Biochemist: The target is a putative pterin-4-alpha-carbinolamine dehydratase from bacteria, and the binder is a nanobody, with each chain numbered sequentially.
Target sequence: MNLMELASKKCIPCSTDATPMAREEAEKLVRALNGWSPAEFNGILKLQKDFIFKNFKEAIAFTNKVADIAEAEGHHPNIRIHKWNHVEIENFTHKINGLSENDFILAAKIDSITRSESTNTSE
Starting nanobody: EVQLVESGGGLVQAGGSLRLSCVASGITSDLMLMAWYRQPPGNERDWVATILNDETAYADSVKGRFTVSRDNAKNTLYLQMNSLEPEDTATYYCWDVLRSIWGQGTLVTVSS

A model of the two together, with the target as the first chain:
């Protein structure tokens, strides 16, 4: 499964019976992504990536695009703008205190924003 | 808001070709990430192809036979389908992935 295939999925609400994804499964899905890391905090596995932009306005514009995606999917990341031109995105599923496929679908859609050569490529 | 309308479906014999169109209309047509799905009779919707700006990806079952492209001047996506097989029979849907908006679908029937 590649980035575009994963980004083409739609997030589905987790059932109350869902369990968090194991680290081994998360590491397999991370291979479809670019620069995301599974990171554990207080026993909760989360998916994070730090994005870097040319300036603060571009960081804000990216954040607004992420917000639009999150609203359309009904699945929301934590977002932190820092160092004036960095945006850290952190995905996990609160209902299960861990990772679900939705966290990876969301990450893939967010990656698609920056994978455009017209928005990220120097000439 | 974005509205998507597919067209170009029809009956074609095996080995033939069809080109599907997906016309986007509405306020601000950011068509950066678009997908084609298909729903064979009695089955779930299956991913066919995705276009992200100038990059494309395809399901294994259609690689080498199908090509997705975009005409920005017309706000239109295309799916060129060559070497069609009876297994390609389905309703084909265009999807604005980031807005989660679907078209109405266009039926493609491939006869033996």
């Amino acid at each position: 499964m590649n980035l575009m295939e994963l980004a083409s999925k739609k997030c589905i609400p987790c059932s109350t019976d869902a369990t968090p994804m194991a680290r081994e499964e998360a590491e397999k899905l991370v291979r479809a992504l670019n620069g995301w890391s599974p990171a554990e905090f207080n026993g909760i596995l989360k998916l994070q990536k730090d994005f870097i932009f040319k300036n603060f306005k571009e960081a804000i514009a990216f954040t607004n695009k992420v917000a639009d995606i999150a609203e359309a999917e009904g699945h929301h990341p934590n977002i932190r703008i820092h160092k004036w031109n960095h945006v850290e995105i952190e995905n996990f599923t609160h209902k299960i205190n861990g990772l679900s496929e939705n966290d990876f679908i969301l990450a893939a859609k967010i990656d698609s924003i920056t994978r455009s050569e017209s928005t990220n490529t120097s000439e | 808001e974005v509205q998507l309308v597919e067209s170009g479906g029809g009956l074609v014999q095996a080995g033939g070709s069809l080109r599907l169109s997906c016309v986007a209309s509405g306020i601000t047509s950011d068509l950066m990430l678009m997908a084609w799905y298909r729903q064979p009779p009695g089955n779930e919707r299956d991913w066919v192809a995705t276009i992200l700006n100038d990059e494309t990806a395809y399901a294994d079952s259609v690689k080498g036979r199908f090509t997705v492209s975009r005409d920005n001047a017309k706000n239109t996506l295309y799916l060129q389908m060559n070497s069609l097989e009876p297994e390609d029979t389905a309703t084909y849907y265009c999807w604005d992935v980031l807005r989660s908006i679907w078209g109405q679908g266009t039926l493609v029937t491939v006869s033996s």
Nobody has measured affinity here: the structures and the binding outcomes are all computed predictions. First edit: L52F, in the nanobody's CDR2 loop. Does it make the binder bind the target better?

Structural biologist: No, it is predicted to bind worse, so the starting design stays the incumbent. Leu52 of the binder rests against Ser112 and Arg115 of the target. With Phe52 the model finds no placement it trusts, so any new contacts can't be read. My inference is that the bulkier aromatic ring suits this spot less well than leucine.

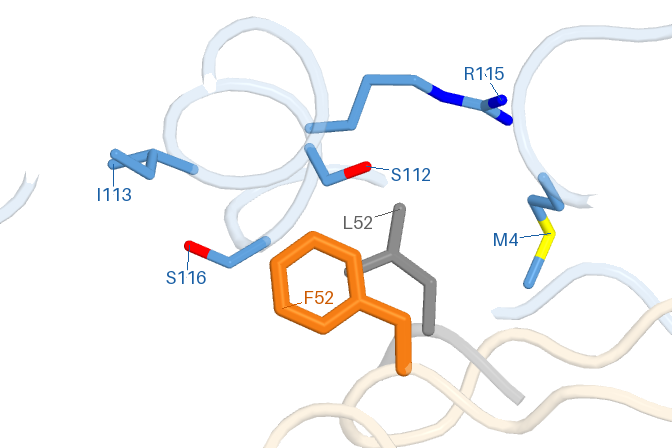
L52F in close-up, with the old side chain in gray, the new one in orange and the target's residues, including Ser112 and Arg115, in blue. Each close-up shows one of several predicted models, with close polar atoms joined by dashes; the text follows the consensus of the predictions, so the two can differ.

Biochemist: Next is R99T, in CDR3. What does that do to the strength of the complex?

Structural biologist: Nothing notable, by prediction, and the incumbent stays. Arg99 only grazes Ala72 of the target, and Thr99 does the same. Ala72 is small and uncharged, so it probably offers arginine's charge little to work with, and losing that charge costs little.

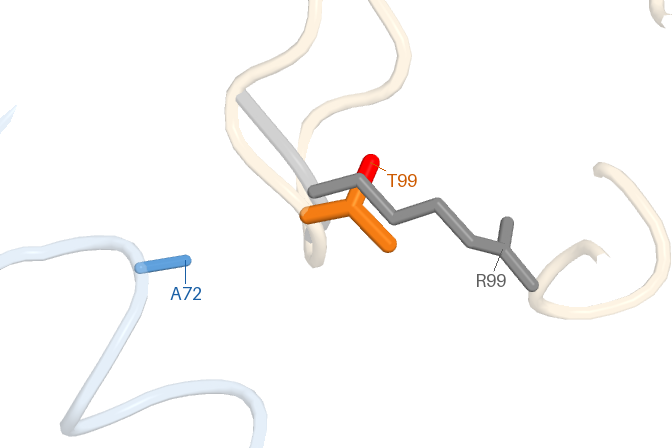
Close-up of R99T beside the target's Ala72.

Biochemist: Could I trouble you to assess whether N53Q, in CDR2, turns this binder into a better or a worse one?

Structural biologist: Neither; the predicted binding stays comparable, and the edit isn't kept. Asn53 sits against the target's Ser116, and Gln53 sits there too. Both side chains are polar amides, differing only in length, which probably explains why so little changes.

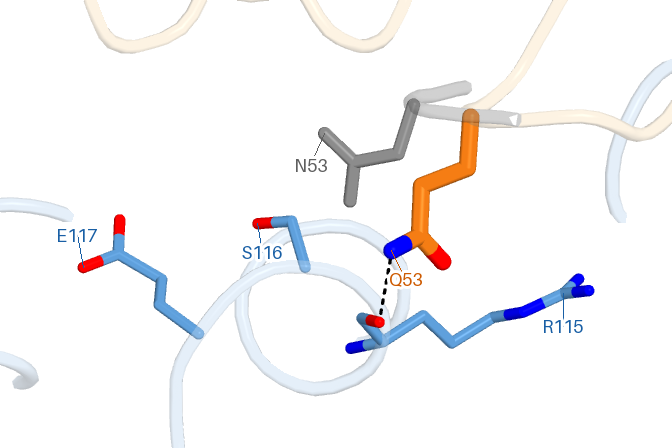
Close-up of N53Q with the target's Arg115, Ser116 and Glu117.

Biochemist: Now four edits at once: T50S, L52F and T56A in CDR2, with V97Y in CDR3. Does the set improve binding?

Structural biologist: No, binding is predicted to be much worse, and the incumbent is unchanged. In the incumbent, Thr50 packs against the target's Met4 and hydrogen-bonds to Ser8, Leu52 covers Ser112 and Arg115, Thr56 just brushes Met4, and Val97 lies on Lys109. The new design has no reliable pose to compare. L52F was already unfavorable alone, so it may contribute, but the blame can't be divided among the four.

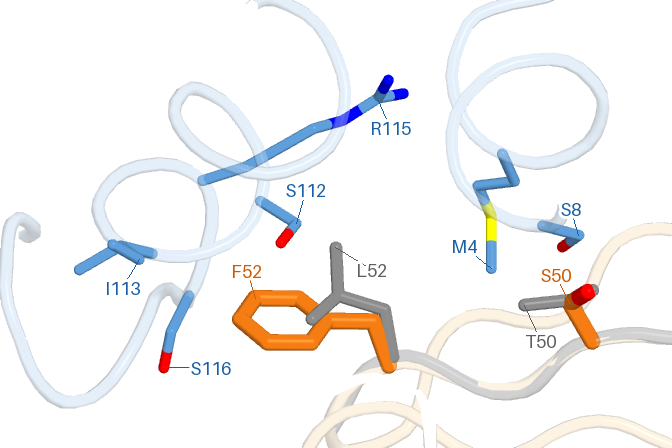
L52F and T50S laid onto the earlier design's pose, near the target's Met4, Ser8, Ser112 and Arg115.

Biochemist: Back to a single edit in CDR2: L52D. What does it do to the strength of the complex?

Structural biologist: It weakens it greatly, according to the predictions, so Leu52 stays. The leucine's contacts with Ser112 and Arg115 of the target have no dependable counterpart in the new model. An acid might be expected to like Arg115, but any such attraction evidently doesn't rescue the design. The likelier lesson is that this position needs a greasy side chain of about leucine's size.

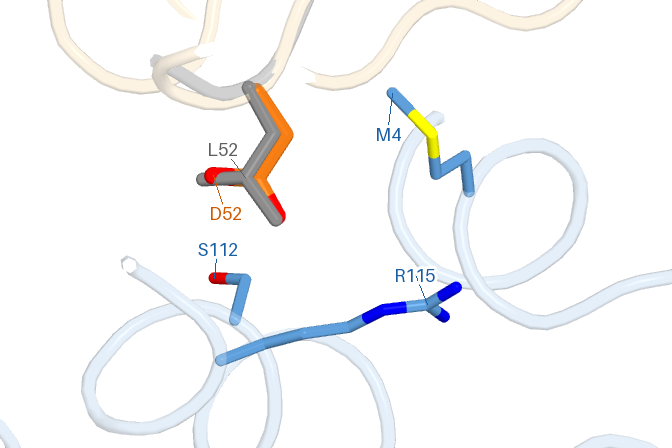
L52D laid onto the earlier design's pose, with the target's Met4, Ser112 and Arg115.

Biochemist: And L98G, in CDR3: a better or a worse binder?

Structural biologist: A far worse binder, as modelled, and the incumbent holds. Leu98 packs against Ile69 and Lys109 of the target. Glycine has no side chain to replace that greasy contact, which is the probable reason for the loss, and the model no longer places the binder with confidence.

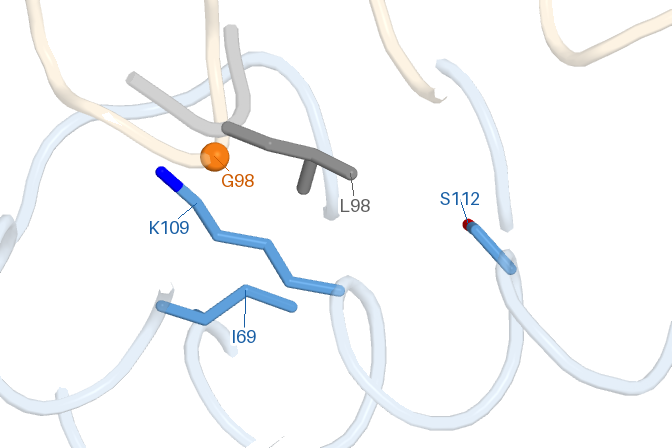
Close-up of L98G near the target's Ile69, Lys109 and Ser112.

Biochemist: Next, E55R, which reverses a charge in CDR2. Does the binder hold the target better with it?

Structural biologist: No, the predicted binding stays about the same, and the edit isn't carried forward. Glu55 packs on the target's Met4 and forms a salt bridge with Arg115. Arg55 loses the salt bridge, as its like charge must, but still packs on Met4. That suggests the salt bridge adds little overall in this design.

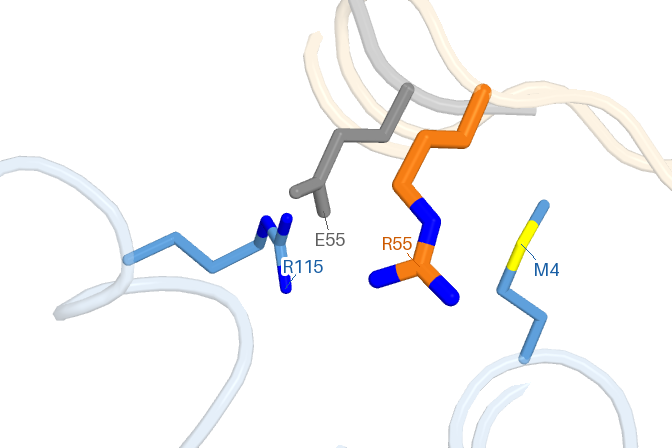
Close-up of E55R with the target's Met4 and Arg115.

Biochemist: Another group: N53L in CDR2, with V97N, R99P and S100N in CDR3. What happens to the strength of the complex?

Structural biologist: It is predicted to weaken, so none of the four is kept. Before the edits, Asn53 touches Ser116 of the target, Val97 packs on Lys109, Arg99 skims Ala72, and Ser100 hydrogen-bonds to Lys10. Afterwards the pose is too uncertain to show which of these survive. The edits came together, so the contacts can't single out a culprit.

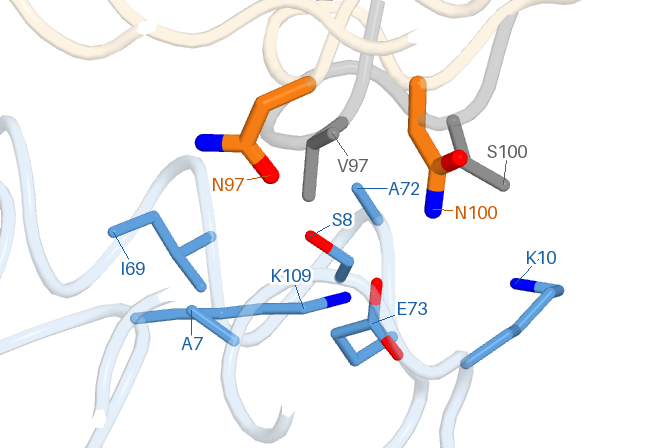
S100N and V97N laid onto the earlier design's pose, near the target's Lys10, Ala72 and Lys109.

Biochemist: Let's return to position 98 with L98M. Better binder or worse?

Structural biologist: Neither; it is expected to be comparable, and the incumbent keeps its leucine. Leu98 covers the target's Ile69 and Lys109, while Met98 covers Ile69, Ser112 and Ile113. Methionine is also greasy and of similar size, so it plausibly does the same job with slightly different neighbors.

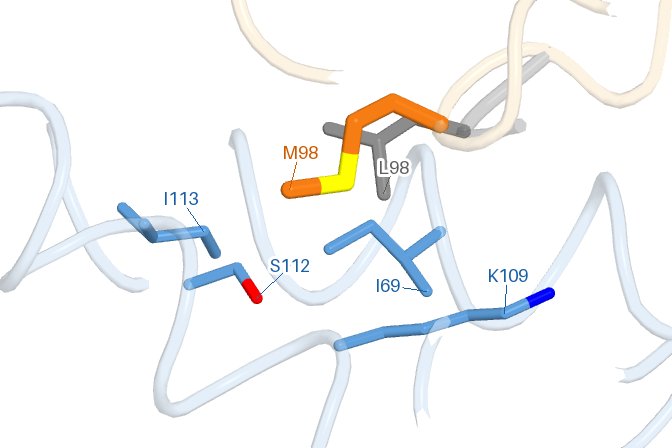
Close-up of L98M with the target's Ile69, Lys109, Ser112 and Ile113.

Biochemist: On to CDR1 and M32F. Does this edit make the binder bind better?

Structural biologist: Yes, binding is predicted to go up, and the design with Phe32 becomes the incumbent. Met32 has no lasting contact with the target, whereas Phe32 packs against Ile113 and Ser116. The larger aromatic side chain probably helps by adding greasy contact, especially with the isoleucine.

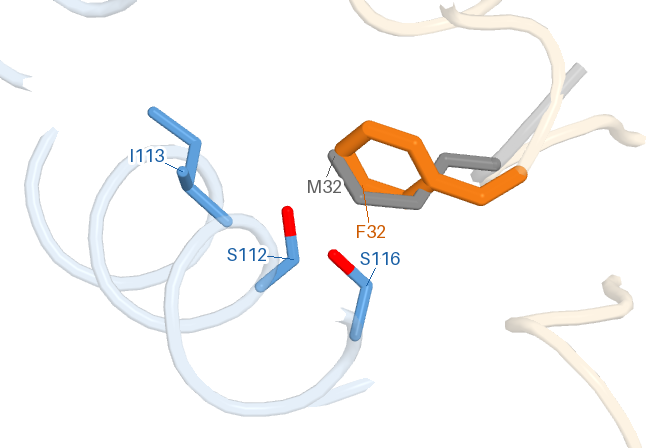
Close-up of M32F with the target's Ser112, Ile113 and Ser116.

Biochemist: With Phe32 in place, the neighboring edit is L33F, also in CDR1. How does it affect the strength of the complex?

Structural biologist: It weakens it, by prediction, so Leu33 stays. Leu33 barely reaches Ser112 of the target, while Phe33 packs on both Ala7 and Ser112. The gain comes with losses elsewhere: Phe32 lets go of Ile113, and Asn53 gives up its packing on Ser116 and its hydrogen bond to that residue's backbone. Asn53 turns to Thr119 instead, and Ser100 picks up Ala72. Perhaps the second large ring disturbs its neighbors more than it helps.

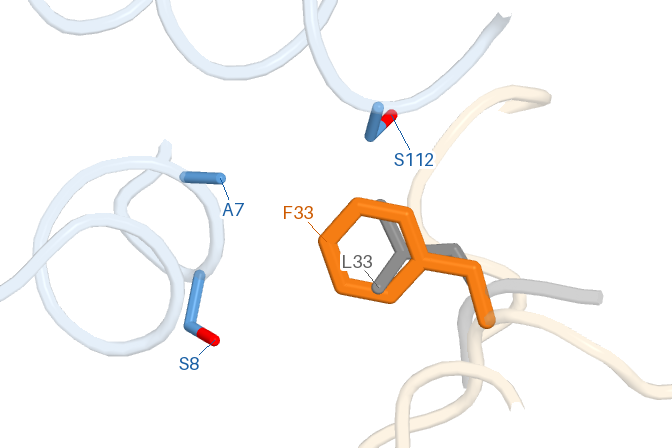
Close-up of L33F with the target's Ala7, Ser8 and Ser112.

Biochemist: Four edits again: D30Q and L33Q in CDR1, E55Y in CDR2 and L98M in CDR3. Is the result a better or a worse binder?

Structural biologist: A far worse one, as computed, and the incumbent stands. There, Asp30 comes only loosely near the target's Lys65, Leu33 grazes Ser112, Glu55 packs on Met4 and pairs with Arg115, and Leu98 holds Ile69 and Lys109. None of the replacements can be placed reliably. L98M was harmless alone in an earlier design, so the trouble may lie with the others, but nothing here separates them.

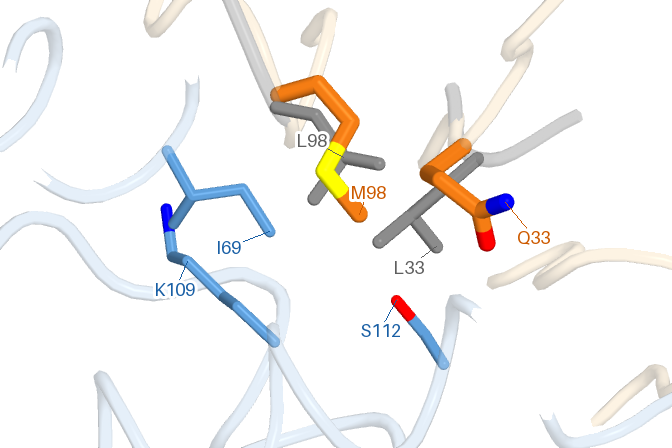
Close-up of L98M and L33Q near the target's Ile69, Lys109 and Ser112.

Biochemist: Here is another set of four: L31D and L33F in CDR1, E55Q in CDR2 and R99T in CDR3. Does it raise binding?

Structural biologist: Yes, the predicted binding improves, and all four edits join Phe32 in the new incumbent. Leu31 had no steady contact, but Asp31 forms a salt bridge with the target's Arg115. Gln55 gives up its predecessor's salt bridge to that same arginine and keeps its packing on Met4. Phe33 packs on Ser112, and Thr99 still only skims Ala72. Elsewhere, Leu98 gains Ile113 and Ser100 gains Ala72, while Phe32 loses Ile113 and Ser116, and Leu52 loses Arg115. The opposite charges of Asp31 and Arg115 may help, but the credit belongs to the group.

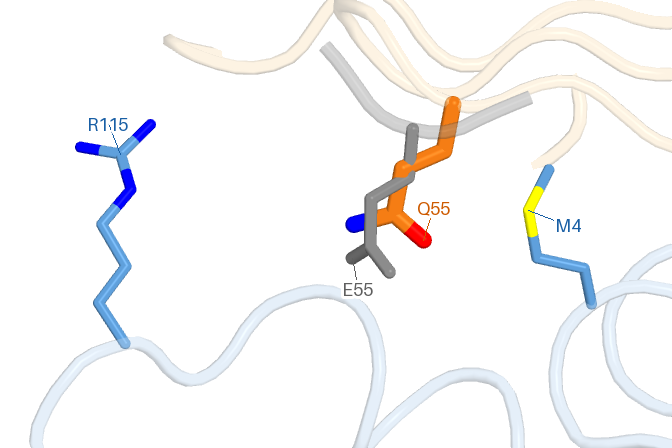
Close-up of E55Q with the target's Met4 and Arg115.

Biochemist: From that incumbent, the next design combines D30N and F33Y in CDR1 with W95Y and V97A in CDR3. What does that do to the complex?

Structural biologist: It weakens it severely, the predictions say, and nothing is carried forward. In the incumbent, Asp30 has no steady contact, Phe33 packs on the target's Ser112, Trp95 spreads over Ser8, Lys9 and Lys10, and Val97 lies on Lys109. The new pose is too unsure to trace those contacts. Three of the edits shrink or add polarity to side chains that touch the target, which may matter, but their effects can't be told apart.

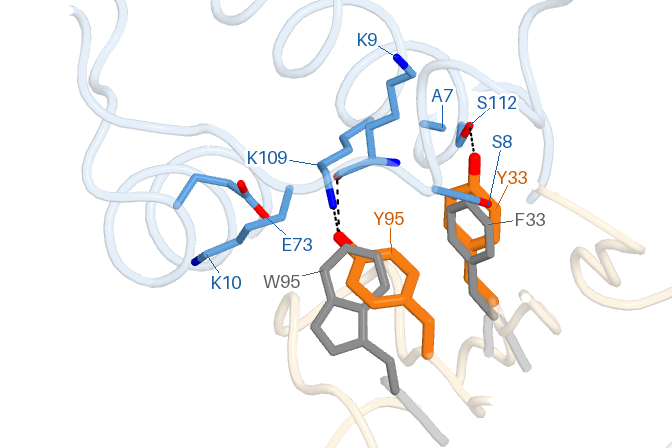
Close-up of W95Y and F33Y near the target's Ser8, Lys9, Lys10 and Ser112.

Biochemist: T50S comes up again, this time alone, in CDR2. Would you call the result a better or a worse binder?

Structural biologist: A better binder, by prediction, and Ser50 enters the incumbent. Thr50 packs on the target's Met4 and hydrogen-bonds to Ser8. Ser50 loses the packing but keeps the hydrogen bond. Leu52 now reaches Met4, and Asp31 packs on Thr114 and hydrogen-bonds to its backbone. Against that, Gln55 loses Met4, Val97 loses Lys109 and Leu98 loses Ile113. Possibly the smaller serine leaves room for Leu52 to take over at Met4.

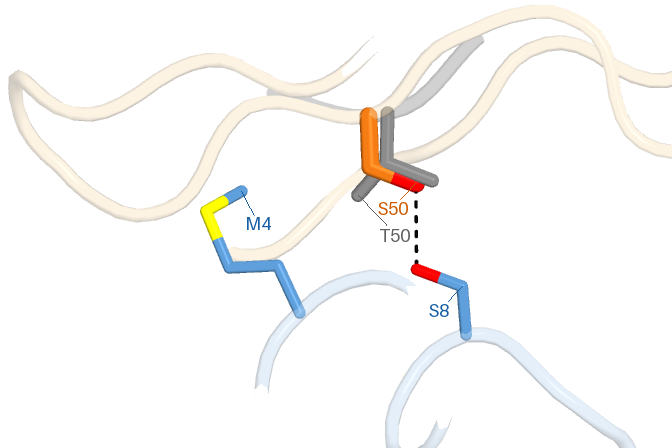
Close-up of T50S with the target's Met4 and Ser8.

Biochemist: Then F33H, in CDR1. Does histidine there make the binder bind better?

Structural biologist: No, it is predicted to bind far worse, so Phe33 remains. Phe33 packs on Ala7 and Ser112 of the target, and no trustworthy pose shows what His33 does instead. Histidine is smaller and more polar than phenylalanine, so it is probably a poorer match for a contact that includes alanine.

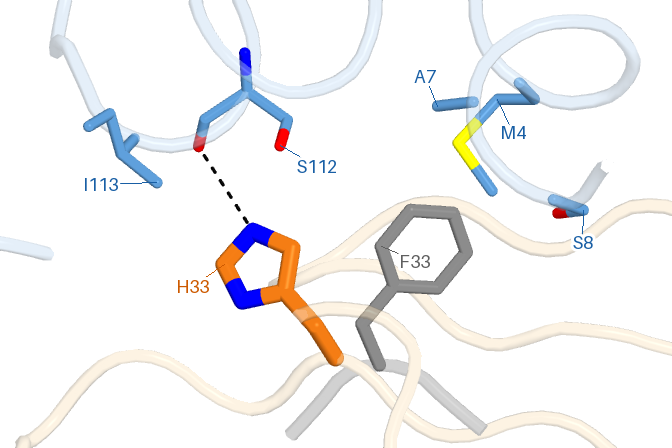
Close-up of F33H with the target's Ala7, Ser8 and Ser112.

Biochemist: Next is M34I, also in CDR1. How does it change the strength of the complex?

Structural biologist: It strengthens it, according to the model, and Ile34 is adopted. Neither Met34 nor Ile34 steadily touches the target, so direct contact doesn't explain the gain. Around it, Asp30 forms a salt bridge with the target's Lys65, Val97 regains Lys109 and Leu98 regains Ile113, while Trp95 loses Ser8. Any effect of Ile34 must be indirect, and how it works remains open.

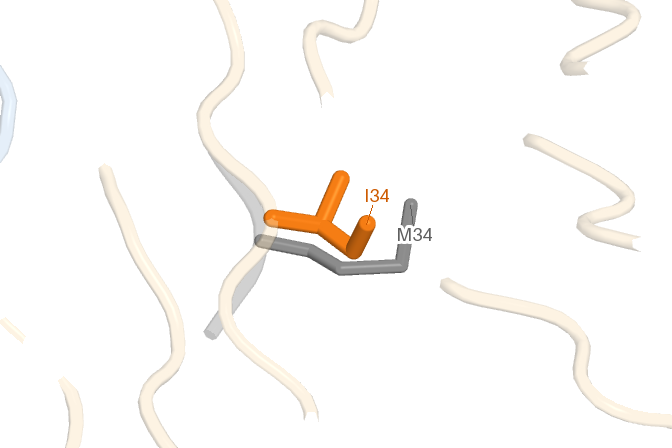
Close-up of M34I, where no target residue is close enough to be drawn.

Biochemist: Which design finishes as the overall best, and what does it carry?

Structural biologist: That last one. It keeps L31D, M32F, L33F, M34I, T50S, E55Q and R99T, and is predicted to bind far better than the starting nanobody.
Final nanobody: EVQLVESGGGLVQAGGSLRLSCVASGITSDDFFIAWYRQPPGNERDWVASILNDQTAYADSVKGRFTVSRDNAKNTLYLQMNSLEPEDTATYYCWDVLTSIWGQGTLVTVSS

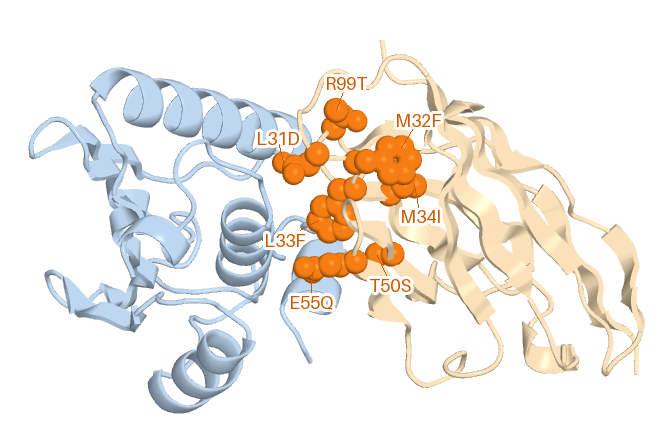
The whole final complex, with the target in pale blue, the binder in pale orange and the side chains that differ from the start as orange spheres.

Biochemist: So what does this target want from a binder?

Structural biologist: The predictions favor a greasy core with polar and acidic contacts around it. At 52, leucine suits Met4 and Ser112 of the target; phenylalanine and aspartate both do badly. Position 98 wants a greasy side chain against Ile69 and Ile113: leucine or methionine serves, glycine does not. Phenylalanine at 33 packs on Ala7, but it hurt alone and helped only within a group, so it seems to depend on its partners. Once it is there, histidine is a poor substitute.

For polar contacts, a small serine at 50 keeps the hydrogen bond to Ser8, and Ser100 bonds to Lys10. Framework Tyr37 and Trp47, never varied, also meet Ser8. Acids look suitable at 31, beside Ile113 and Thr114, and at 30, facing Lys65, though neither was tested alone. Trp95 on Lys9 and Lys10 and Val97 on Lys109 are worth keeping, but with doubt, since their replacements failed only in groups.

Positions 53, 55 and 99 look forgiving of some single changes, though not necessarily of leucine, tyrosine or proline, which appeared there in losing groups. Phenylalanine at 32 and isoleucine at 34 each helped when introduced, yet neither touches the target steadily in the final model. Above all, the predictions favor avoiding charge at 52, an empty space at 98, and several simultaneous changes to residues already in contact.